# Nanobody design against a Mytilus stanniocalcin-like protein

Target, stanniocalcin-like protein from Mytilus: MTPLRYNMQDVRSECTDWAHNGTCDFYDCFEQRFPCGSSGYALGYGGKYCRKFQQPQFRSLFNAAGQVFLDKMSKCEMDAVLPFYEQQSITCSAEYDMVFKHQEDCYIQSGYCDVVLE

Starting nanobody, numbered sequentially: QVQLVESGGGLVQPGGSLRLSCAASRSIRGVLFAGWYRQAPGKERESVASHGLGDFPFYADSVKGRFTISRDNAKNTVYLQMNSLKPEDTAVYYCTTLYAGVREKSWGQGTQVTVSS

In silico complex, binder last:
Amino acid sequence: MTPLRYNMQDVRSECTDWAHNGTCDFYDCFEQRFPCGSSGYALGYGGKYCRKFQQPQFRSLFNAAGQVFLDKMSKCEMDAVLPFYEQQSITCSAEYDMVFKHQEDCYIQSGYCDVVLE
Amino acid sequence: QVQLVESGGGLVQPGGSLRLSCAASRSIRGVLFAGWYRQAPGKERESVASHGLGDFPFYADSVKGRFTISRDNAKNTVYLQMNSLKPEDTAVYYCTTLYAGVREKSWGQGTQVTVSS
């Protein structure tokens, strides 16, 4: 049984802009609004994936098309989380489960046909 | 086309452990995504665990802390270690992979896991 989390902070337009632009700071905004903790999606997974995909040493393993794929992946994941960010309350497990299931669709949608791994 | 063969399923008592194996017919080094799904009778197939790019395993909330996905590239095998098994874990477990350059996931035939006293 996972309890509801009520927002601790109002929706901020700069945070929704970050989500639309694929900027990893969105996950910090999410956590401030809904503290799901280090085992939650935002801090434990989404934020980590996003920042890893932005690291120069990780990106250098990919050609230009692969780097576009990484950016599309980050945006796809944030698009899934943004509706939760905009709610008055959430269940941290429901958000986690939804994004967990959505991850595969993001891999498929992000243009895997153009990806070349180094 | 890659062929995936699951093994390691069986009957086990609650609290027990099983290790599922998924042997792939080609190298798994080119896999963008590997995962385990399960389907219980009368229910939709659901994702259980996945291992994507960046080496961050991802788990369904219902199995976090109990299940561990891993891979052995030398053996072209993906594993699911299942500990502290519960009756609700009873299902057919399917392995899946998504290779770079392929539009569809490949699926194994499934292996039955039954948890009952």

All structures and mutation effects described here came from computation, and none was measured in an experiment.

## The CDR loops and the target's helices

The first step, L53F+Y59M, made predicted binding much weaker. In the starting design, binder L53 in CDR2 nestled among target F53, F62, F69 and Y107, while the backbone of binder Y59 hydrogen-bonded to target Y96. The mutant could not be placed reliably, so no contacts explained the loss. The starting design remained the template, the best design so far on which each step was built.

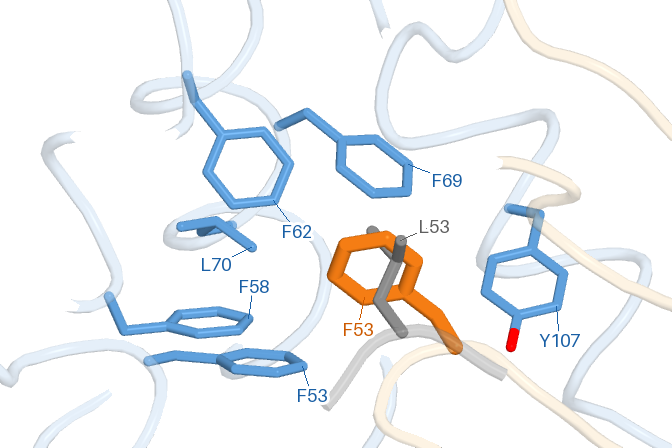
L53F near target F53, F62, F69 and Y107, with the old side chain gray, the new one orange and target residues blue. These views use one predicted model apiece and draw its polar contacts as dashes; only those that persist from model to model count as bonds in the text.

V102Q+R103K, in CDR3, was predicted to be harmless, though no improvement. Binder position 102 only grazed target Y112 before and after, and lysine leaned against that ring as arginine had, consistent with an exchange between long, positive side chains. The template was unchanged.

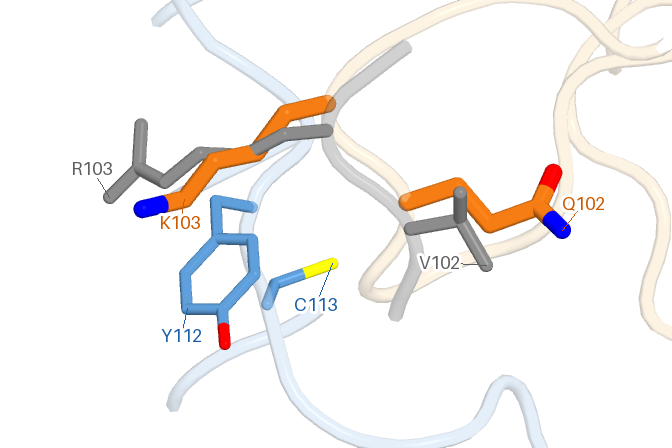
V102Q and R103K beside target Y112 and C113.

With V31R+F33R in CDR1, predicted binding was much stronger. Binder R33 kept the phenylalanine's contacts with target E104 and Y107, and added a salt bridge to E104 and a hydrogen bond to Q103. Position 31 had no lasting contact in either form. A positive charge beside the glutamate was a plausible benefit, although the two mutations were not separated. Both entered the template.

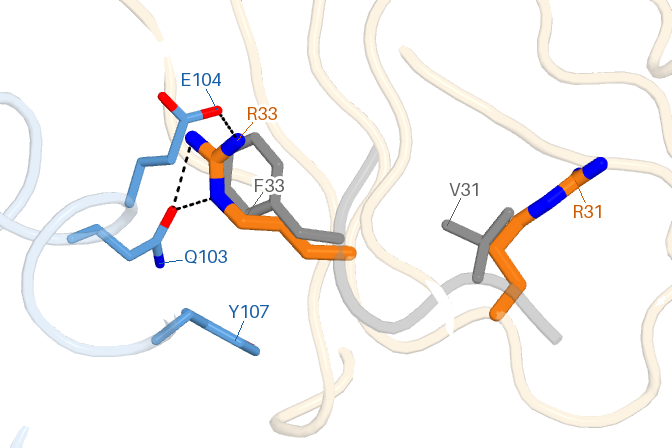
V31R and F33R with target Q103, E104 and Y107.

G54Y+Y59R was expected to give a much weaker binder and was discarded. Binder G54 had sat lightly against target Y49 and K52, and Y59 had supplied the backbone bond to target Y96. A ring in place of glycine may have crowded CDR2, but the mutant had no dependable binding geometry in which to check this.

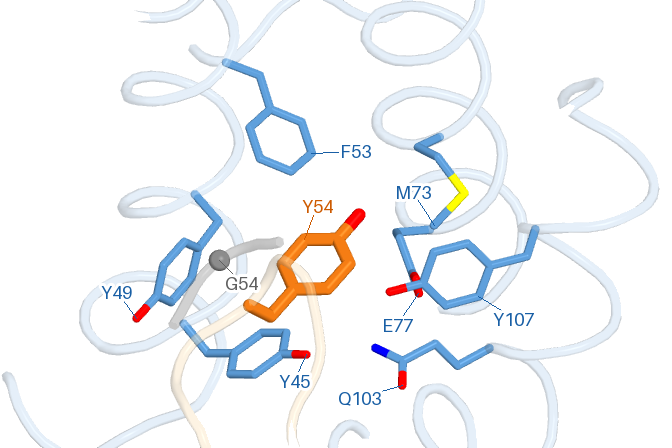
G54Y with target residues including Y45, Y49 and F53.

R33F+F58M+G101R was predicted to be helpful and became the template. The restored binder F33 lay against target Q103, E104 and Y107, giving up the arginine's polar bonds. Binder M58 retained target Y96 and F100 from the broader patch that phenylalanine had covered. In CDR3, R101 kept a backbone bond to target C113 but lost the one to V115. These contacts did not explain the gain, though the result showed that R33 was dispensable in this combination.

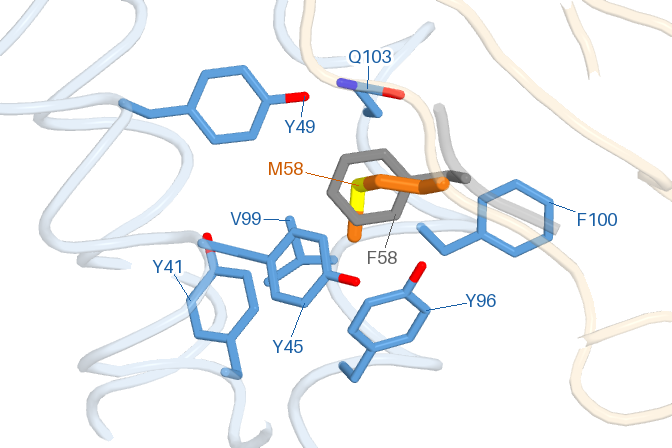
F58M facing target Y41, Y45, Y96, V99 and F100.

## The aromatic pocket and its edges

Predicted binding fell sharply with L53F+G54L+Y59Q, which was not kept. Binder F53 stayed in the aromatic pocket but lost target F69 and the backbone bond to Y107. Binder L54 pressed against target Y49, K52, F53 and F58, and Q59 no longer bonded to target Y96. The extra bulk may have pushed CDR2 away from its backbone partners, at a cost that new hydrophobic contact did not repay.

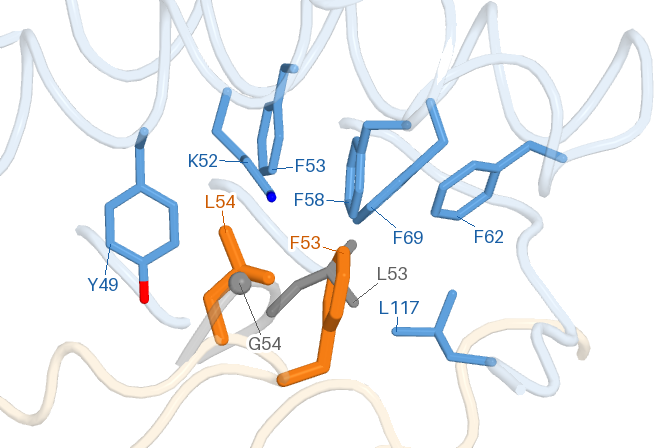
L53F and G54L among target Y49, K52, F53, F58, F62 and F69.

G30S+G52E+L53Y was also predicted to be very harmful. The nanobody shifted, and binder Y53 turned toward target Y45, Y49 and M73, hydrogen-bonding to E77 and Q103. Binder E52 bonded to target Y107, while S30, like the glycine, only brushed target L117. The backbone bond from position 53 to target Y107 disappeared, as did the bond from framework Y37 to target E104. The new polar contacts apparently could not replace the original fit, and the template stood.

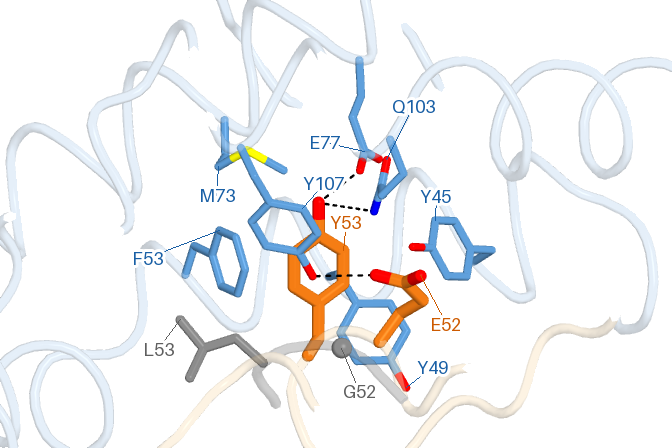
G52E and L53Y with target Y45, Y49, E77, Q103 and Y107.

L53I+L98G gave weaker predicted binding and was set aside. Binder I53 preserved the backbone bond to target Y107 and reached Y112, but lost target F53 and F58. In CDR3, L98 had rested against target Y107 and Y112, whereas glycine scarcely reached Y112. Either mutation could have loosened the hydrophobic fit.

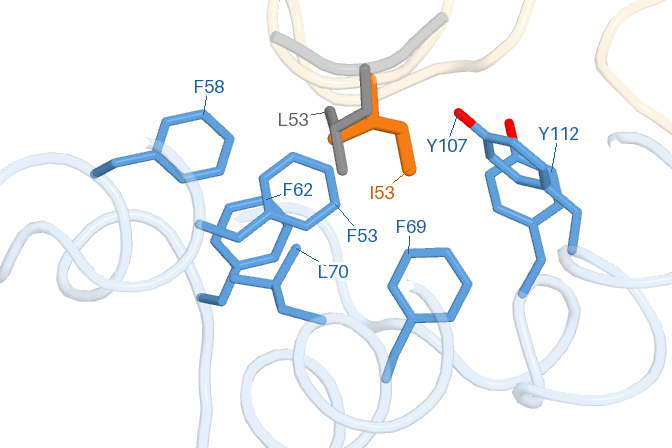
L53I among target F53, F58, F62, F69, Y107 and Y112.

A weaker binder was likewise expected from L98F+V102T, so neither mutation was adopted. Binder F98 contacted target E104, I108 and Y112 but left Y107, and T102 lost the valine's backbone bond to target Y112. Leucine may have matched this space better than a rigid ring, although the lost bond could also account for the result.

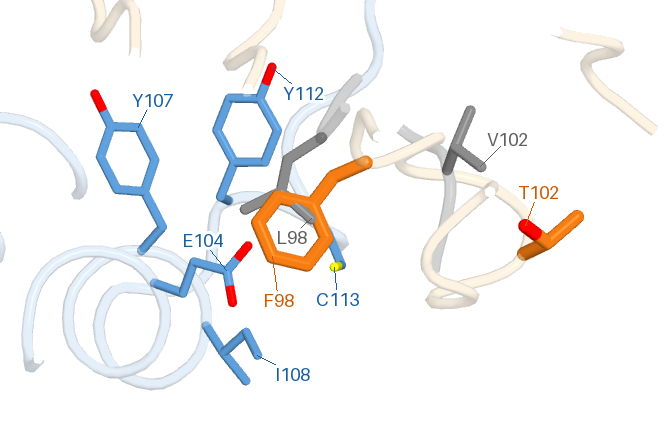
L98F and V102T near target E104, Y107, I108 and Y112.

F56M+P57I strengthened predicted binding and was carried forward. Binder F56 had contacted target K48, Y49 and K52, with a backbone bond to Y49. M56 instead lay along target Y45 and Y49, while position 57 remained peripheral. New backbone bonds joined binder G54 to target K52 and binder D55 to target Y49. A flexible side chain and the removal of proline's constraint may together have let CDR2 settle against this helix.

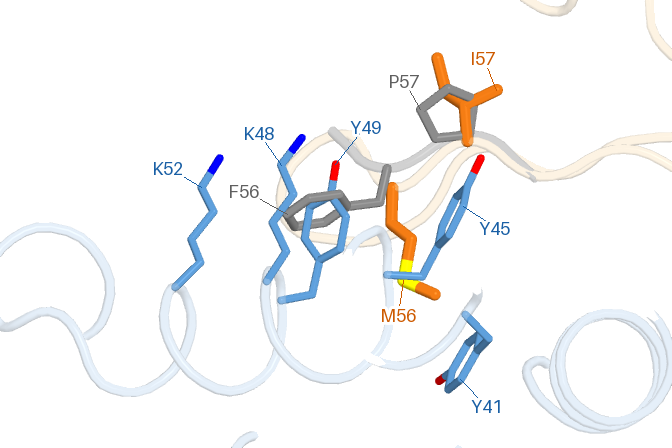
F56M and P57I beside target Y45, K48, Y49 and K52.

R29S+L53M+L98F was predicted to be strongly harmful and was dropped. Binder position 29 made no persistent contact before or after. M53 kept the leucine's contacts and added target F62 and Y112, and F98 added target E104. Meanwhile, binder L32 lost target Y107 and V115, and binder M58 lost target Y41. The contacts did not clearly explain so large a decline, although F98 had now appeared in two unfavorable combinations.

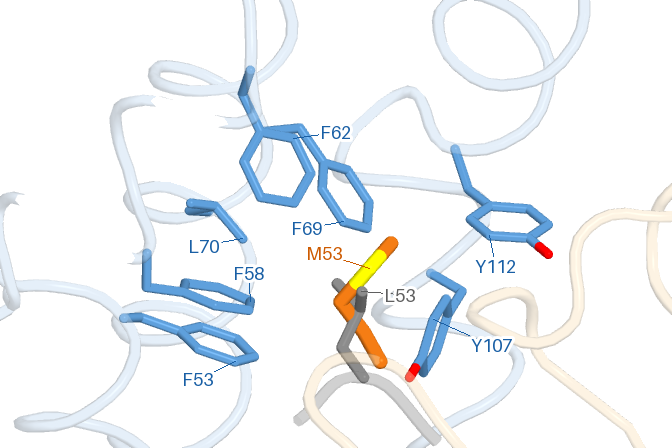
L53M with target F53, F62, F69, Y107 and Y112.

For L53M+Y99R, predicted binding was weaker, leaving the template as it was. Here binder M53 extended toward target L70 and M73, keeping the backbone bond to Y107. Binder R99 gave up the tyrosine's slight contact with target Y112 and C113. Binder L32 again lost target Y107 and V115, and binder F33 lost target E104. The arginine found no partner, which may have left these losses uncompensated.

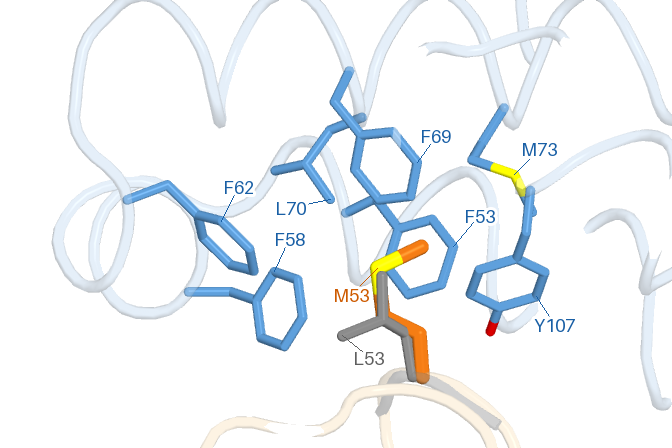
L53M with target F53, F69, L70, M73 and Y107.

A34V+L53M was expected to make a stronger binder and became the template. Binder M53 added target F62 and Y112 while holding the bond to Y107. Position 34 in CDR1 stayed off the target, but nearby R31 now lay against target F62 and hydrogen-bonded to the backbone of L61 and, through its own backbone, to Y112. Binder L32 lost contacts in exchange. Valine may have repositioned CDR1 from within. Since M53 had also appeared in designs predicted to be weaker, its value seemed to depend on the accompanying mutations.

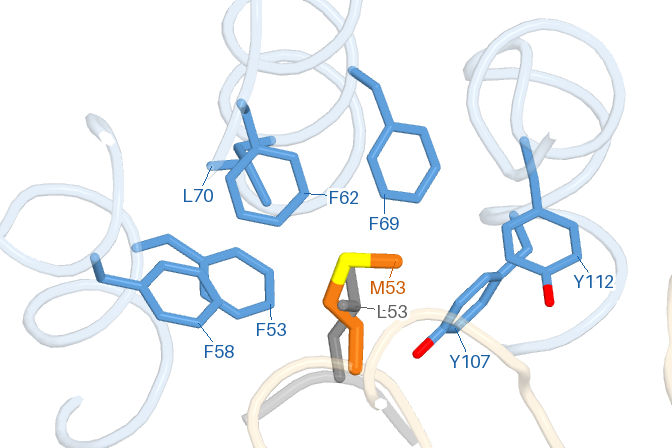
L53M in the pocket of target F53, F62, F69, Y107 and Y112.

## The surfaces around target L61, E104 and Y96

R31Q+F33T greatly weakened predicted binding and was not retained. Binder Q31 lost the arginine's hold on target L61, F62 and Y112, only skimming Y112 and V116. Binder T33 kept target Y107 and the backbone bond to Y112 but no longer reached Q103 or E104. Both replacements were shorter, suggesting that CDR1 needed reach on this surface.

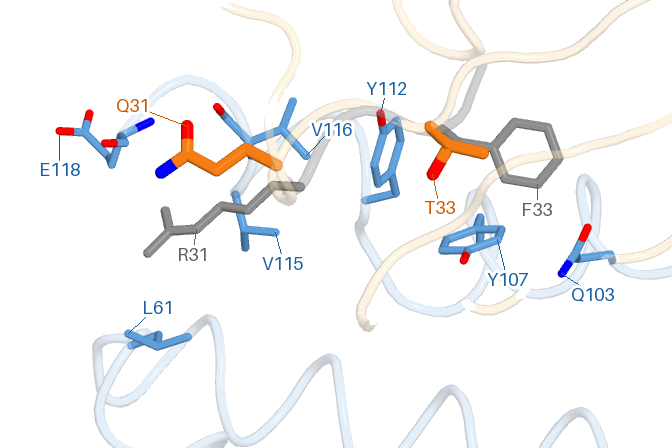
R31Q and F33T with target L61, Q103, Y107 and Y112.

M58F+R101G, a return to two starting residues, was predicted to be very harmful and was discarded. In the template, binder R101 had by now formed a salt bridge with target E104. Glycine offered only a backbone bond to target Y112. Binder F58 traded target Y96 for Y45 and Q103, and binder R31 lost its contacts. This supported M58 and R101 as a pair, without showing which mattered more.

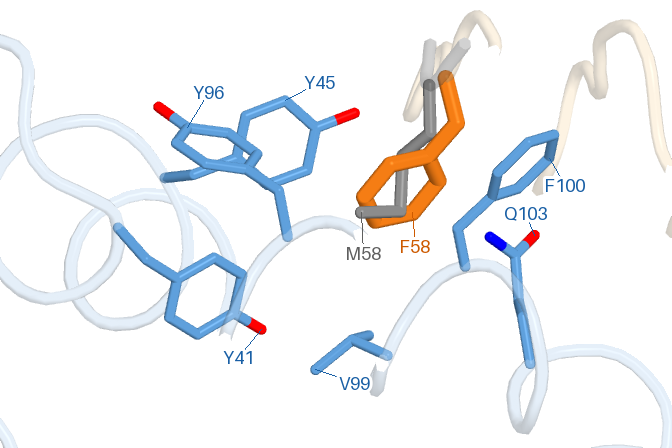
M58F facing target Y45, Y96, V99, F100 and Q103.

G54I+Y59F produced much weaker predicted binding, and the template was kept. Binder I54 touched target Y49, K52 and F58 but lost the glycine's backbone bond to K52, and binder R31 lost its bond to target L61. Binder F59 preserved the backbone bond to target Y96, making bulk at position 54 the likelier cause. However, every mutation of G54 had come with one at Y59, so their effects remained entangled.

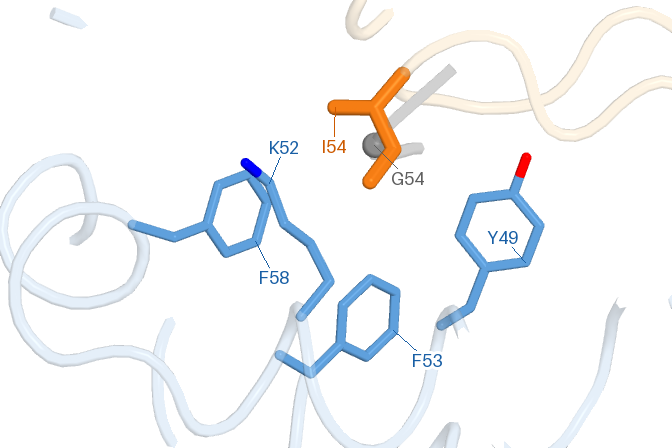
G54I beside target Y49, K52, F53 and F58.

## The resulting interface

The best design carried V31R+A34V+L53M+F56M+P57I+F58M+G101R. It was expected to be a much stronger binder than the starting nanobody, and its interface was modelled with confidence.

Its sequence: QVQLVESGGGLVQPGGSLRLSCAASRSIRGRLFVGWYRQAPGKERESVASHGMGDMIMYADSVKGRFTISRDNAKNTVYLQMNSLKPEDTAVYYCTTLYARVREKSWGQGTQVTVSS

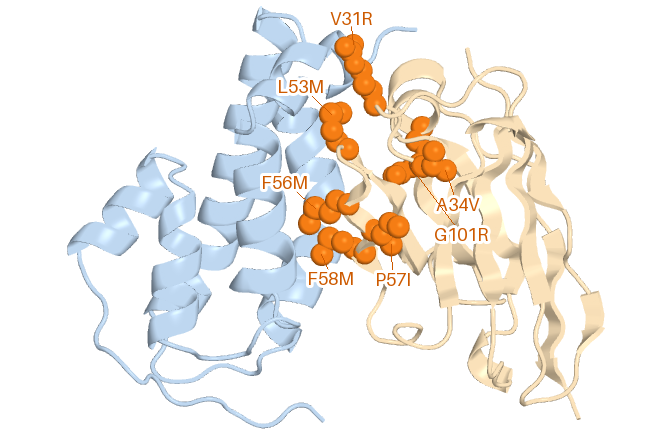
The final complex, with the target pale blue, the binder pale orange and side chains that differ from the start as orange spheres.

The predictions favored flexible hydrophobic side chains against this target's aromatic surfaces. Binder position 53 suited leucine or, alongside V34, methionine in the pocket of target F53, F62, F69 and Y107. Methionine was favored at binder position 56, paired with I57, against target Y45 and Y49, and at position 58 against target Y96, V99 and F100. Binder F33 and L98 covered the area around target E104 and Y107.

The favored polar contacts were binder R31 reaching the backbone of target L61, a positive charge near target E104, finally supplied by binder R101, and hydrogen bonds from binder Y37 and S50 to target E104 and Q103. The CDR2 backbone bonds to target Y49, K52, Y96 and Y107 also appeared worth preserving.

The predictions disfavored combinations with an aromatic ring at binder position 53, replacement of G54, Y59 or L98, or shorter side chains at 31 and 33 together. None of these mutations was tested alone, but added contact often accompanied weaker predicted binding when existing hydrogen bonds were lost.